Changing a nanobody against a Streptomyces protein, variant by variant

The target is an alpha fucosidase A-like C-terminal domain-containing protein from Streptomyces, possibly just one domain of it, and the binder is a 126-residue nanobody.

Starting design: EVQLLESGGGLVQAGDSLRLSCAASGRTSSIYADGWFRQAPGKEREFVAAITVSDGVPYYADSVKGRFTISRDNAKNTVYLQMNSLKPEDTAIYYCAAATRIIDDYPDETEYYTYWGQGTQVTVSS

Target: MPWRRCSSQSHDGVIHLLPALPDAWKAKGSFTGLRARGGYEVGCTWRNGKVTSYTVTADRARNRSKVTVRVNGTDRKVTPAKP

The predicted pose of the binder on its target:
């Protein structure tokens, strides 16, 4: 699914949101339910090529460790939501 | 399945202060931001203030900057709106809201917020 690579990637312990969003989709969009390495599920909304909001949910409730998310060119540490 | 309960509304005179509270219960660990919105009769619901849960960073509508202060007590899962120098145009139903998404934008759109309180009336007489 090409939009999966456009929507999120995870490596080096970092979840990358919208790393390769095609120009045709930049105006507005969203996704939910994408899997990220480390046991996370991600969702995202965007407008004009920029993420406006997102979710990171851990698969296991006991996983309370912060995860690094790269969003709009900045890395942020977030506490994942419980499933 | 978060419940929000506003309190602290009432009838006051111009220049007075009021403090609104919004207590959250249920799955409050899913909340990343809290907001206050208001709706006057015949008008659209409008943004007043918001605060991020993690960093405590506040945001204000221009019409309330310098007069209103948002704050959060993380231990009580309660958000407050201190309203000073109230004006008749502040008359509205005030709603608290909670976002279960991390907002990476100015937090003024109602669609960012998942849960809403029932509202509390604030009336400012001249």
């Amino acid at each position: 699914m090409p939009w999966r690579r456009c929507s999120s990637q995870s490596h080096d312990g970092v979840i990358h949101l919208l790393p390769a969003l095609p120009d045709a989709w930049k105006a507005k969009g969203s996704f939910t339910g994408l899997r990220a390495r480390g046991g996370y599920e991600v969702g995202c909304t965007w407008r004009n090529g920029k993420v406006t909001s997102y979710t990171v949910t851990a698969d296991r409730a006991r996983n309370r460790s912060k995860v690094t998310v790269r969003v709009n060119g900045t890395d942020r540490k977030v506490t994942p939501a419980k499933p | 399945e978060v419940q929000l309960l506003e309190s602290g509304g009432g009838l006051v005179q111009a220049g007075d202060s009021l403090r609104l509270s919004c207590a959250a219960s249920g799955r409050t660990s899913s909340i990343y931001a809290d907001g206050w919105f208001r709706q006057a009769p015949g008008k659209e619901r409008e943004f007043v203030a918001a605060i991020t849960v993690s960093d405590g960073v506040p945001y204000y509508a221009d019409s309330v900057k310098g007069r209103f202060t948002i704050s959060r007590d993380n231990a009580k899962n309660t958000v407050y709106l201190q309203m000073n120098s109230l004006k008749p145009e502040d008359t509205a139903i005030y709603y608290c809201a909670a976002a279960t998404r991390i907002i990476d934008d100015y937090p003024d759109e109602t669609e960012y917020y998942t849960y809403w309180g029932q509202g509390t009336q604030v009336t400012v007489s001249s």

Nothing here rests on measurement; every structure and effect is predicted. Numbering is sequential along each chain, with no antibody scheme applied.

The starting design lays its CDR3 loop along a target strand. Binder Ile102 and Asp104 pair their backbones with target Tyr54 and Thr52, while binder Arg101 and Tyr112 rest on the same strand. Binder Asp105 and Glu109 form salt bridges with target Arg47. From CDR1, Arg27 and Tyr32 hydrogen-bond to the backbone of the target's C-terminal tail. Each binder variant is built from and compared with the reference, the best design so far.

Variant 1. Tyrosine 32 changes to arginine, serine 54 to isoleucine and tyrosine 112 to leucine. Tyr32 bonds to the target backbone at Thr79 and Ala81, Ser54 in CDR2 has no lasting contact, and Tyr112 lies against target Thr52 and Ser53. What the trio produces is far weaker predicted binding. No reliable pose emerges, and the blame cannot be divided from this variant alone.

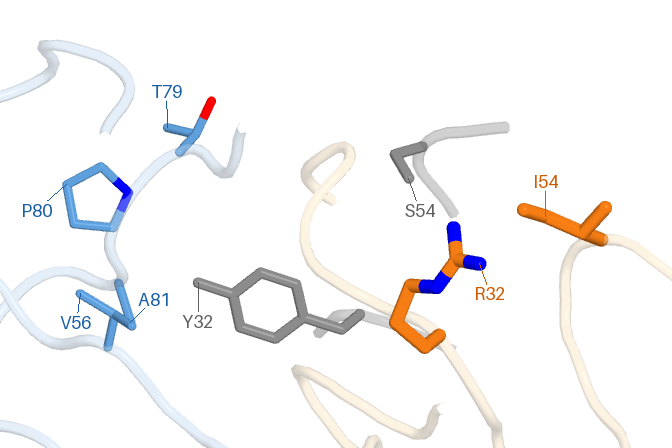
Tyrosine 32 to arginine and serine 54 to isoleucine, with old side chains gray, new ones orange, and target Val56, Thr79, Pro80 and Ala81 blue. Dashes in these pictures mark polar contacts in a single prediction; the text counts only contacts that most of the models share.

Variant 2. Tyrosine 32 alone changes to arginine, replacing the ring that reaches the target's tail. In this variant, the predicted interaction is greatly weakened. The binder cannot be placed with confidence, suggesting that this reference depends on the tyrosine's hydrogen bonds.

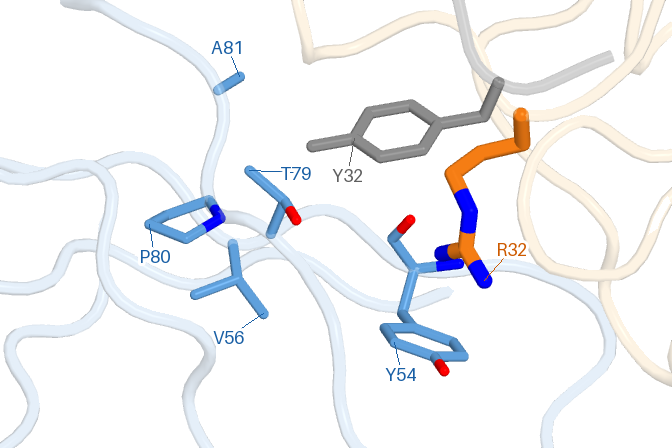
Tyrosine 32 to arginine, laid onto the earlier pose, near target Thr79, Pro80 and Ala81.

Variant 3. Tyrosine 112, which covers target Thr52 and Ser53, changes to leucine on its own. Applied to this binder, the change is predicted to be highly detrimental to binding. The pose becomes uncertain, perhaps because the loop, as it stands, needs the broad ring for support.

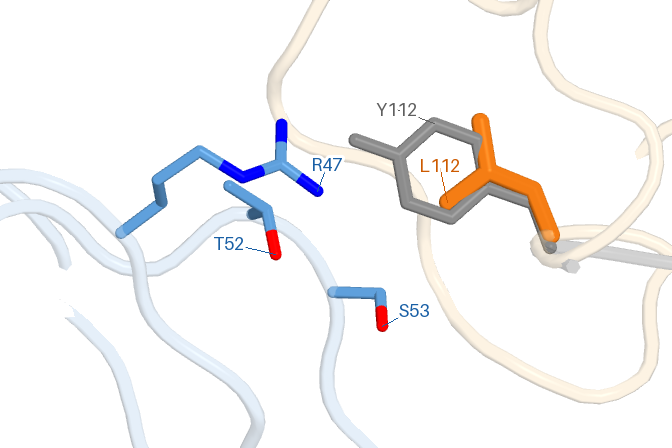
Tyrosine 112 to leucine, near target Arg47, Thr52 and Ser53.

Variant 4. Serine 29, a CDR1 residue that grazes target Lys82, changes to alanine. According to the prediction, this makes the binder worse at holding the target. Ala29 has no regular partner, but losing so faint a contact hardly explains the result.

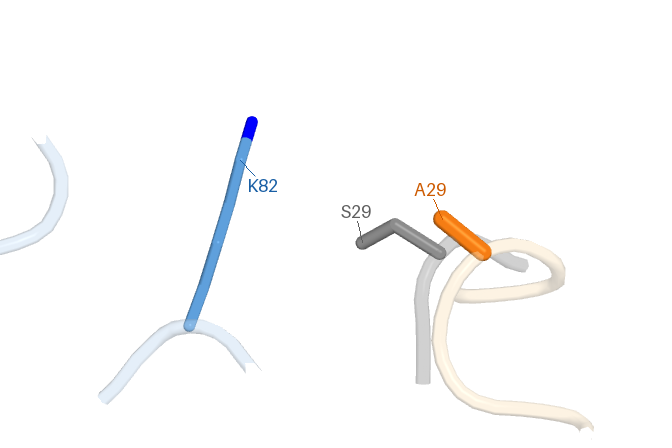
Serine 29 to alanine, near target Lys82.

Variant 5. Glutamate 109, salt-bridged to target Arg47, changes to isoleucine. What this produces is much weaker computed binding, with no dependable pose. A hydrocarbon side chain cannot pair with arginine's charge, which is the likely cause.

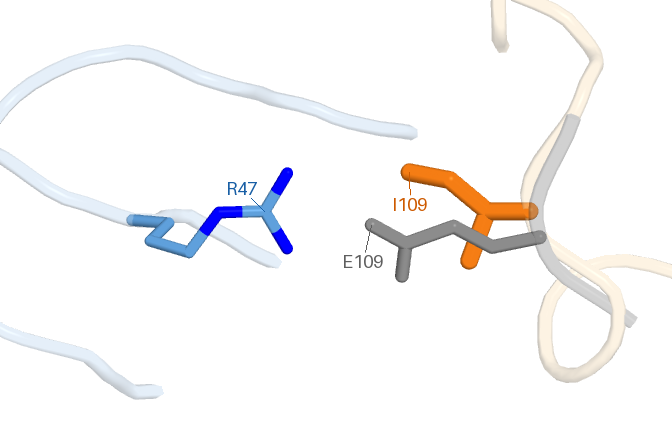
Glutamate 109 to isoleucine, laid onto the earlier pose, near target Arg47.

Variant 6. Isoleucine 102, nestled against target Tyr54 and Val78, changes to tyrosine. In this variant, the modelled interaction is severely weakened and the binder finds no clear placement. The larger ring may crowd this hydrophobic spot and disturb the backbone pairing.

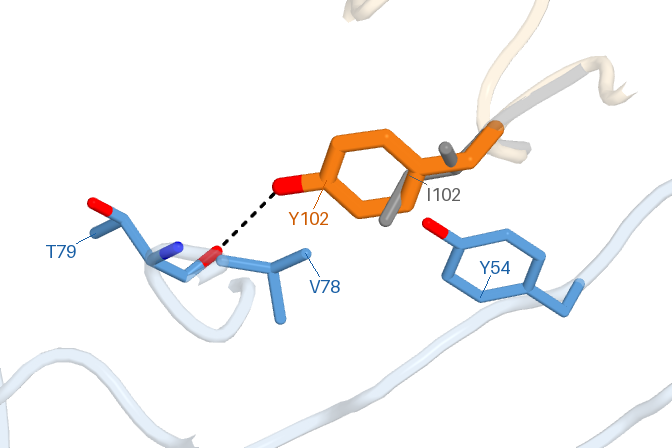
Isoleucine 102 to tyrosine, near target Tyr54, Val78 and Thr79.

Variant 7. Tyrosine 112, resting on target Thr52 and Ser53, changes to aspartate. This is predicted to be very harmful to binding, and it leaves the pose unresolved. Like leucine, aspartate probably cannot replace the ring's flat surface in this reference.

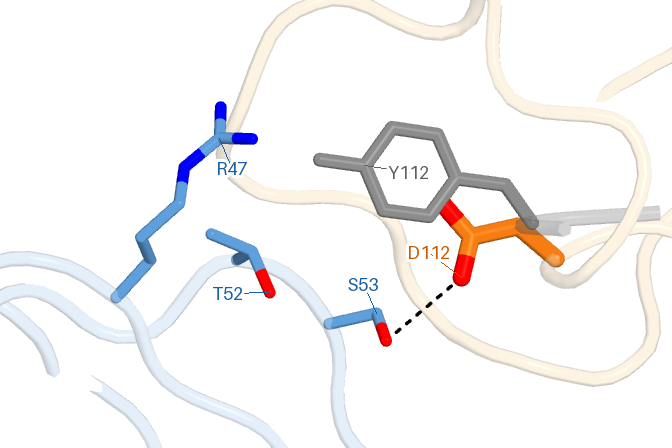
Tyrosine 112 to aspartate, near target Arg47, Thr52 and Ser53.

Variant 8. Isoleucine 103, which only brushes target Thr52 and Ser53, changes to valine. According to the prediction, removing this one carbon makes the binder far worse at holding the target, and no trustworthy pose remains. The contacts do not explain so large an effect; Ile103 may help shape CDR3.

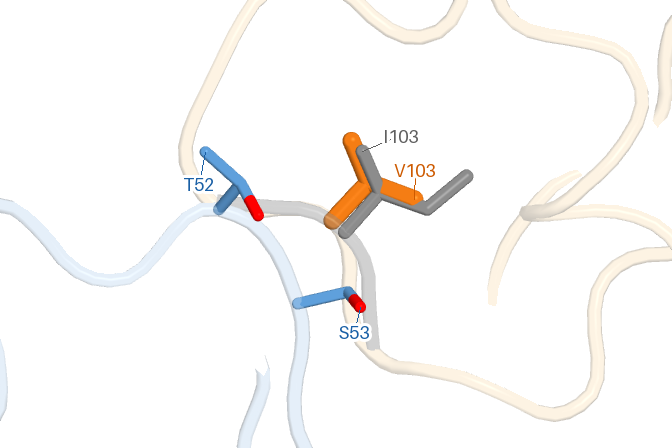
Isoleucine 103 to valine, near target Thr52 and Ser53.

Variant 9. Serine 29 changes to tryptophan, threonine 100 to histidine and isoleucine 103 to threonine. The old residues only skim the target, the first at Lys82, the second at Thr55 and the third at Thr52 and Ser53. What the combination produces is far weaker predicted binding, without a settled pose. Losing Ile103 could be enough, though no change is isolated.

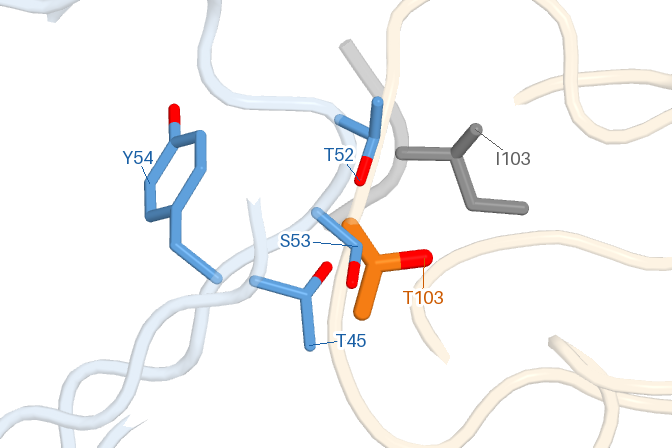
Isoleucine 103 to threonine, laid onto the earlier pose, near target Thr52, Ser53 and Tyr54.

Variant 10. Aspartate 34 in CDR1 changes to methionine, serine 54 to isoleucine and aspartate 104 to threonine. The first two lack lasting contacts, while Asp104 pairs with the target backbone at Thr52, hydrogen-bonds to Asn72 and forms a salt bridge with Arg76. In this variant, the predicted interaction is strengthened, and all three changes enter the reference. Thr104 keeps the pairing, adds hydrogen bonds to the backbone of target Val51 and Thr52, and leans on Tyr54. Binder Met34 stays out of regular contact, Ile54 grazes target Arg76, and binder Asp55 takes over that salt bridge. Binder Asp105 also pairs with target Thr52, though Tyr32 loses its bond to target Ala81. Closer strand pairing may explain the gain, but no single change can claim it.

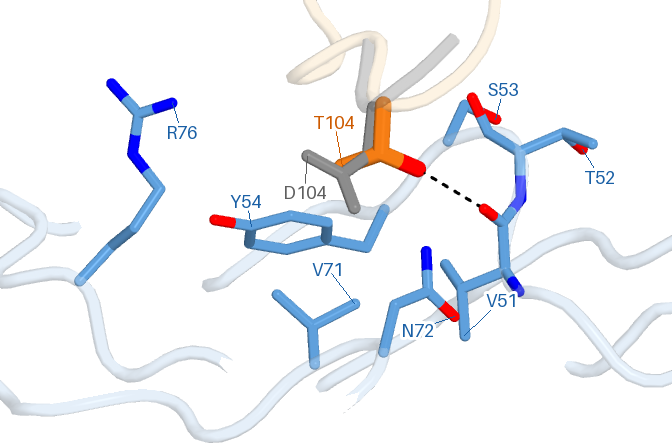
Aspartate 104 to threonine, near target Val51, Thr52, Tyr54, Asn72 and Arg76.

Variant 11. Threonine 104, bonded to target Val51 and Thr52 and touching Tyr54, changes to leucine. Applied to this binder, the change is predicted to benefit binding, and it is carried forward. Leu104 retains the backbone pairing and nestles among target Val51, Thr52, Tyr54, Val71 and Arg76, a largely hydrophobic pocket that it probably fills better. Binder Tyr106 settles onto target Arg47 and Thr52, and Tyr32 regains its lost bond, while binder Asp105 gives up its salt bridge and Tyr112 some packing.

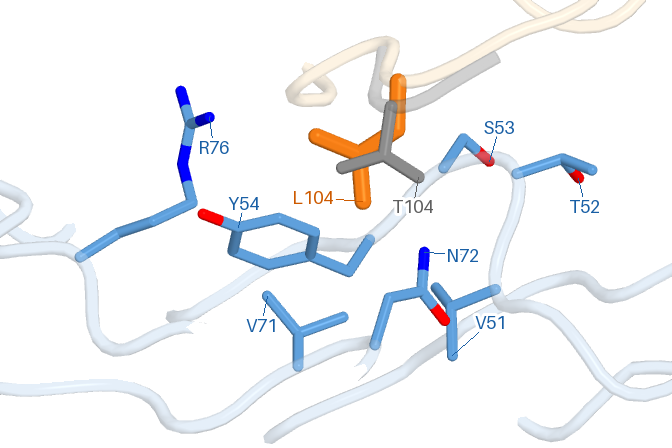
Threonine 104 to leucine, near target Val51, Tyr54 and Val71.

Variant 12. Tyrosine 106, lying across target Arg47 and Thr52, changes to threonine. According to the prediction, the binder becomes worse at holding the target. Thr106 makes no lasting contact, and binder Tyr112 loses the hydrogen bonds it has by now formed with target Thr45 and Thr52. These losses seem to outweigh the return of the Asp105 salt bridge.

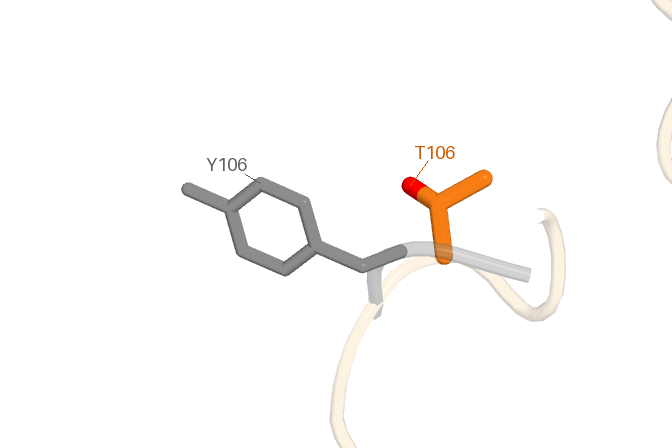
Tyrosine 106 to threonine, with the old binder laid onto the new pose and no target residue close enough to draw.

Variant 13. Alanine 99 changes to serine, tyrosine 106 to glycine and tyrosine 112 to leucine, all in CDR3. Ala99 has no regular partner, Tyr106 covers target Arg47 and Thr52, and Tyr112 engages target Thr45, Thr52 and Ser53. What this produces is roughly unaltered predicted binding, so the reference stays. The new residues scarcely reach the target, but binder Arg101 gains contacts with target Thr45, Ser53 and Tyr54, which may compensate for the missing rings.

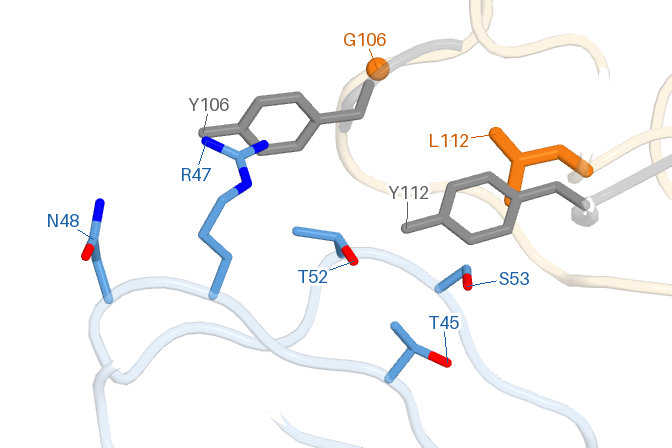
Tyrosine 112 to leucine and tyrosine 106 to glycine, near target Thr45, Arg47, Thr52 and Ser53.

Variant 14. Tyrosine 106, against target Arg47 and Thr52, changes to arginine. In this variant, the computed interaction is weakened. Arg106 finds no stable partner, and binder Tyr112 again loses its hydrogen bonds. The likely cause is removal of the ring with nothing gained in exchange.

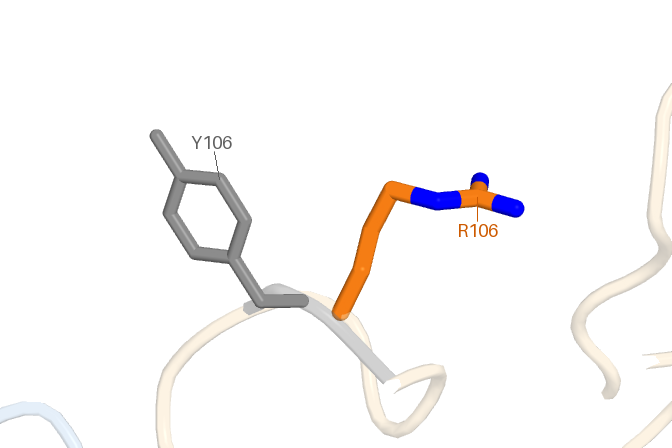
Tyrosine 106 to arginine, with the old binder laid onto the new pose and no target residue close enough to draw.

Variant 15. Tyrosine 32, bonded to the target backbone at Thr79 and Ala81, changes to arginine in the current reference. Applied to this binder, the change is predicted to be beneficial for binding, and it is kept. Arg32 bonds only to target Thr79, so the contacts do not explain the gain. The contrast with variant 2 suggests that the remodelled CDR3 makes the tyrosine dispensable.

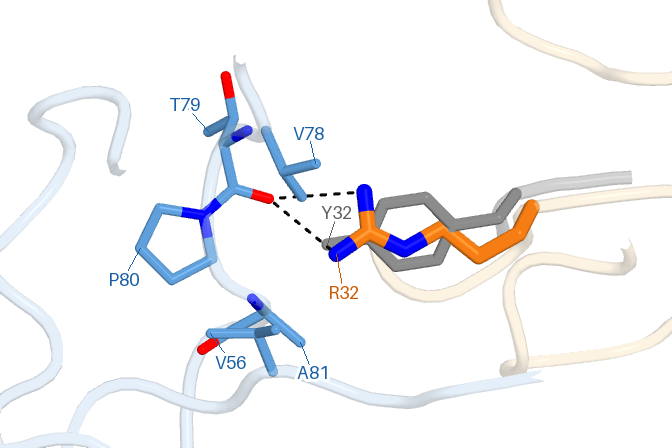
Tyrosine 32 to arginine, near target Val78, Thr79 and Ala81.

Variant 16. Arginine 101, which hydrogen-bonds to target Ser53 and lies along Ser53 and Thr55, changes to aspartate. According to the prediction, this makes the binder far worse at holding the target. Asp101 keeps those contacts and adds target Tyr54, but binder Tyr106 loses its packing and Tyr112 its bond to target Thr45. Reversing the charge may unsettle an already acidic loop.

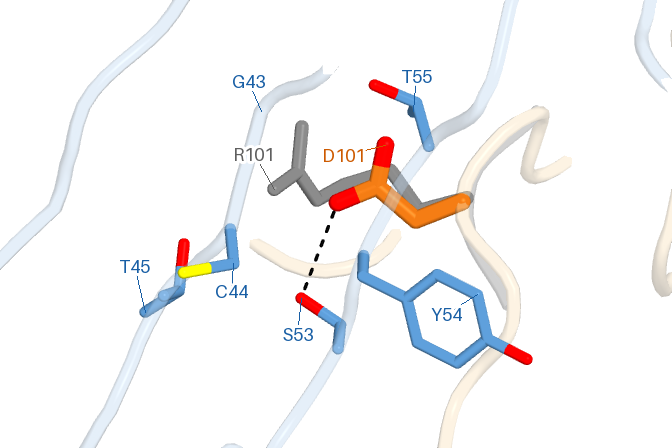
Arginine 101 to aspartate, near target Thr45, Ser53, Tyr54 and Thr55.

Variant 17. Arginine 27, now only brushing target Lys82 and Pro83, changes to serine. What this produces is essentially unaltered modelled binding, and the change is not kept. Ser27 has no lasting contact, suggesting that this position contributes little here.

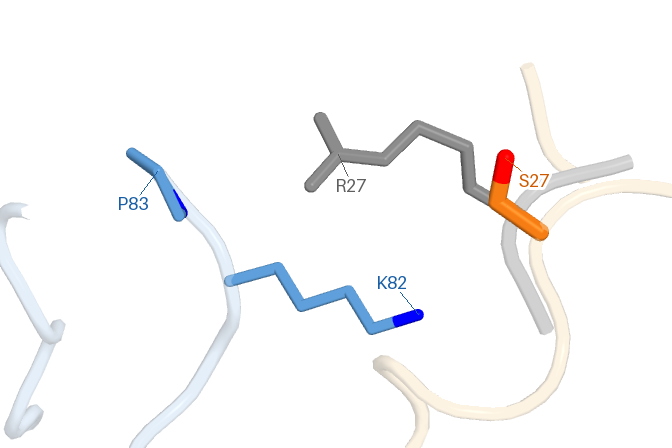
Arginine 27 to serine, near target Lys82 and Pro83.

Variant 18. Leucine 104, seated in its pocket and paired with target Thr52, changes to proline. In this variant, the predicted interaction is greatly weakened. Pro104 still occupies the pocket and its backbone bonds to target Arg76, but both it and binder Asp105 lose the strand pairing, and Tyr106 lifts off. Proline has no backbone NH to donate, which probably breaks the pairing.

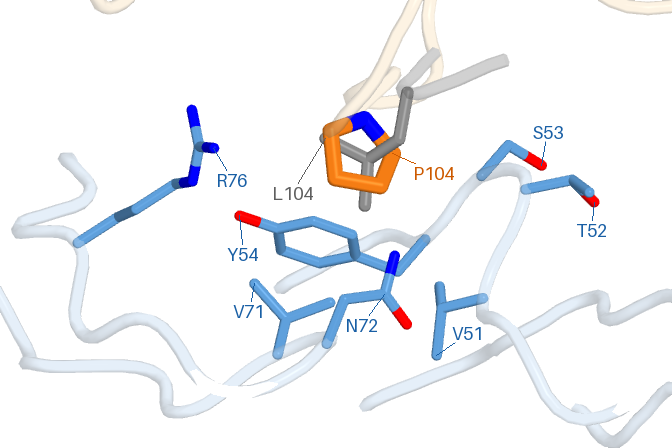
Leucine 104 to proline, near target Val51, Thr52, Tyr54 and Val71.

Variant 19. Tyrosine 106, covering target Arg47 and Thr52, changes to histidine. Applied to this binder, the change is predicted to be about neutral for binding, and the reference stands. His106 covers the same residues and hydrogen-bonds to target Arg47, so another flat ring appears to serve.

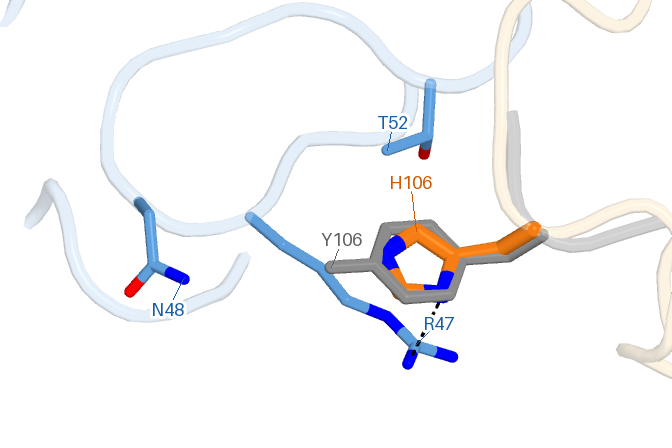
Tyrosine 106 to histidine, near target Arg47, Asn48 and Thr52.

The best design is variant 15, which is predicted to bind far better than the start and has a confidently modelled interface. It carries tyrosine 32 to arginine, aspartate 34 to methionine, serine 54 to isoleucine and aspartate 104 to leucine.

Final design: EVQLLESGGGLVQAGDSLRLSCAASGRTSSIRAMGWFRQAPGKEREFVAAITVIDGVPYYADSVKGRFTISRDNAKNTVYLQMNSLKPEDTAIYYCAAATRIILDYPDETEYYTYWGQGTQVTVSS

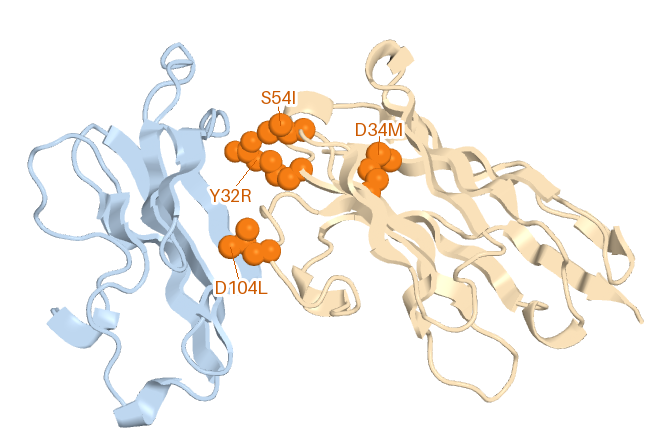
The final complex, with the target pale blue, the binder pale orange and the side chains that differ from the start as orange spheres.

The predictions favor a CDR3 whose backbone, at positions 102, 104 and 105, pairs with the target strand at Tyr54 and Thr52. Aliphatic side chains suit this stretch, with isoleucine at 102 and 103 and leucine at 104. Around it, they favor arginine at 101, glutamate at 109 to meet target Arg47, tyrosine or histidine at 106, and tyrosine at 112, although one combination does without both rings. Arginine at 32 is favored for holding the target's tail only in the later design, so a change must be judged in context. The predictions argue against proline at 104, a bulky ring at 102, trimming 103, an acid at 101 and losing the charge at 109.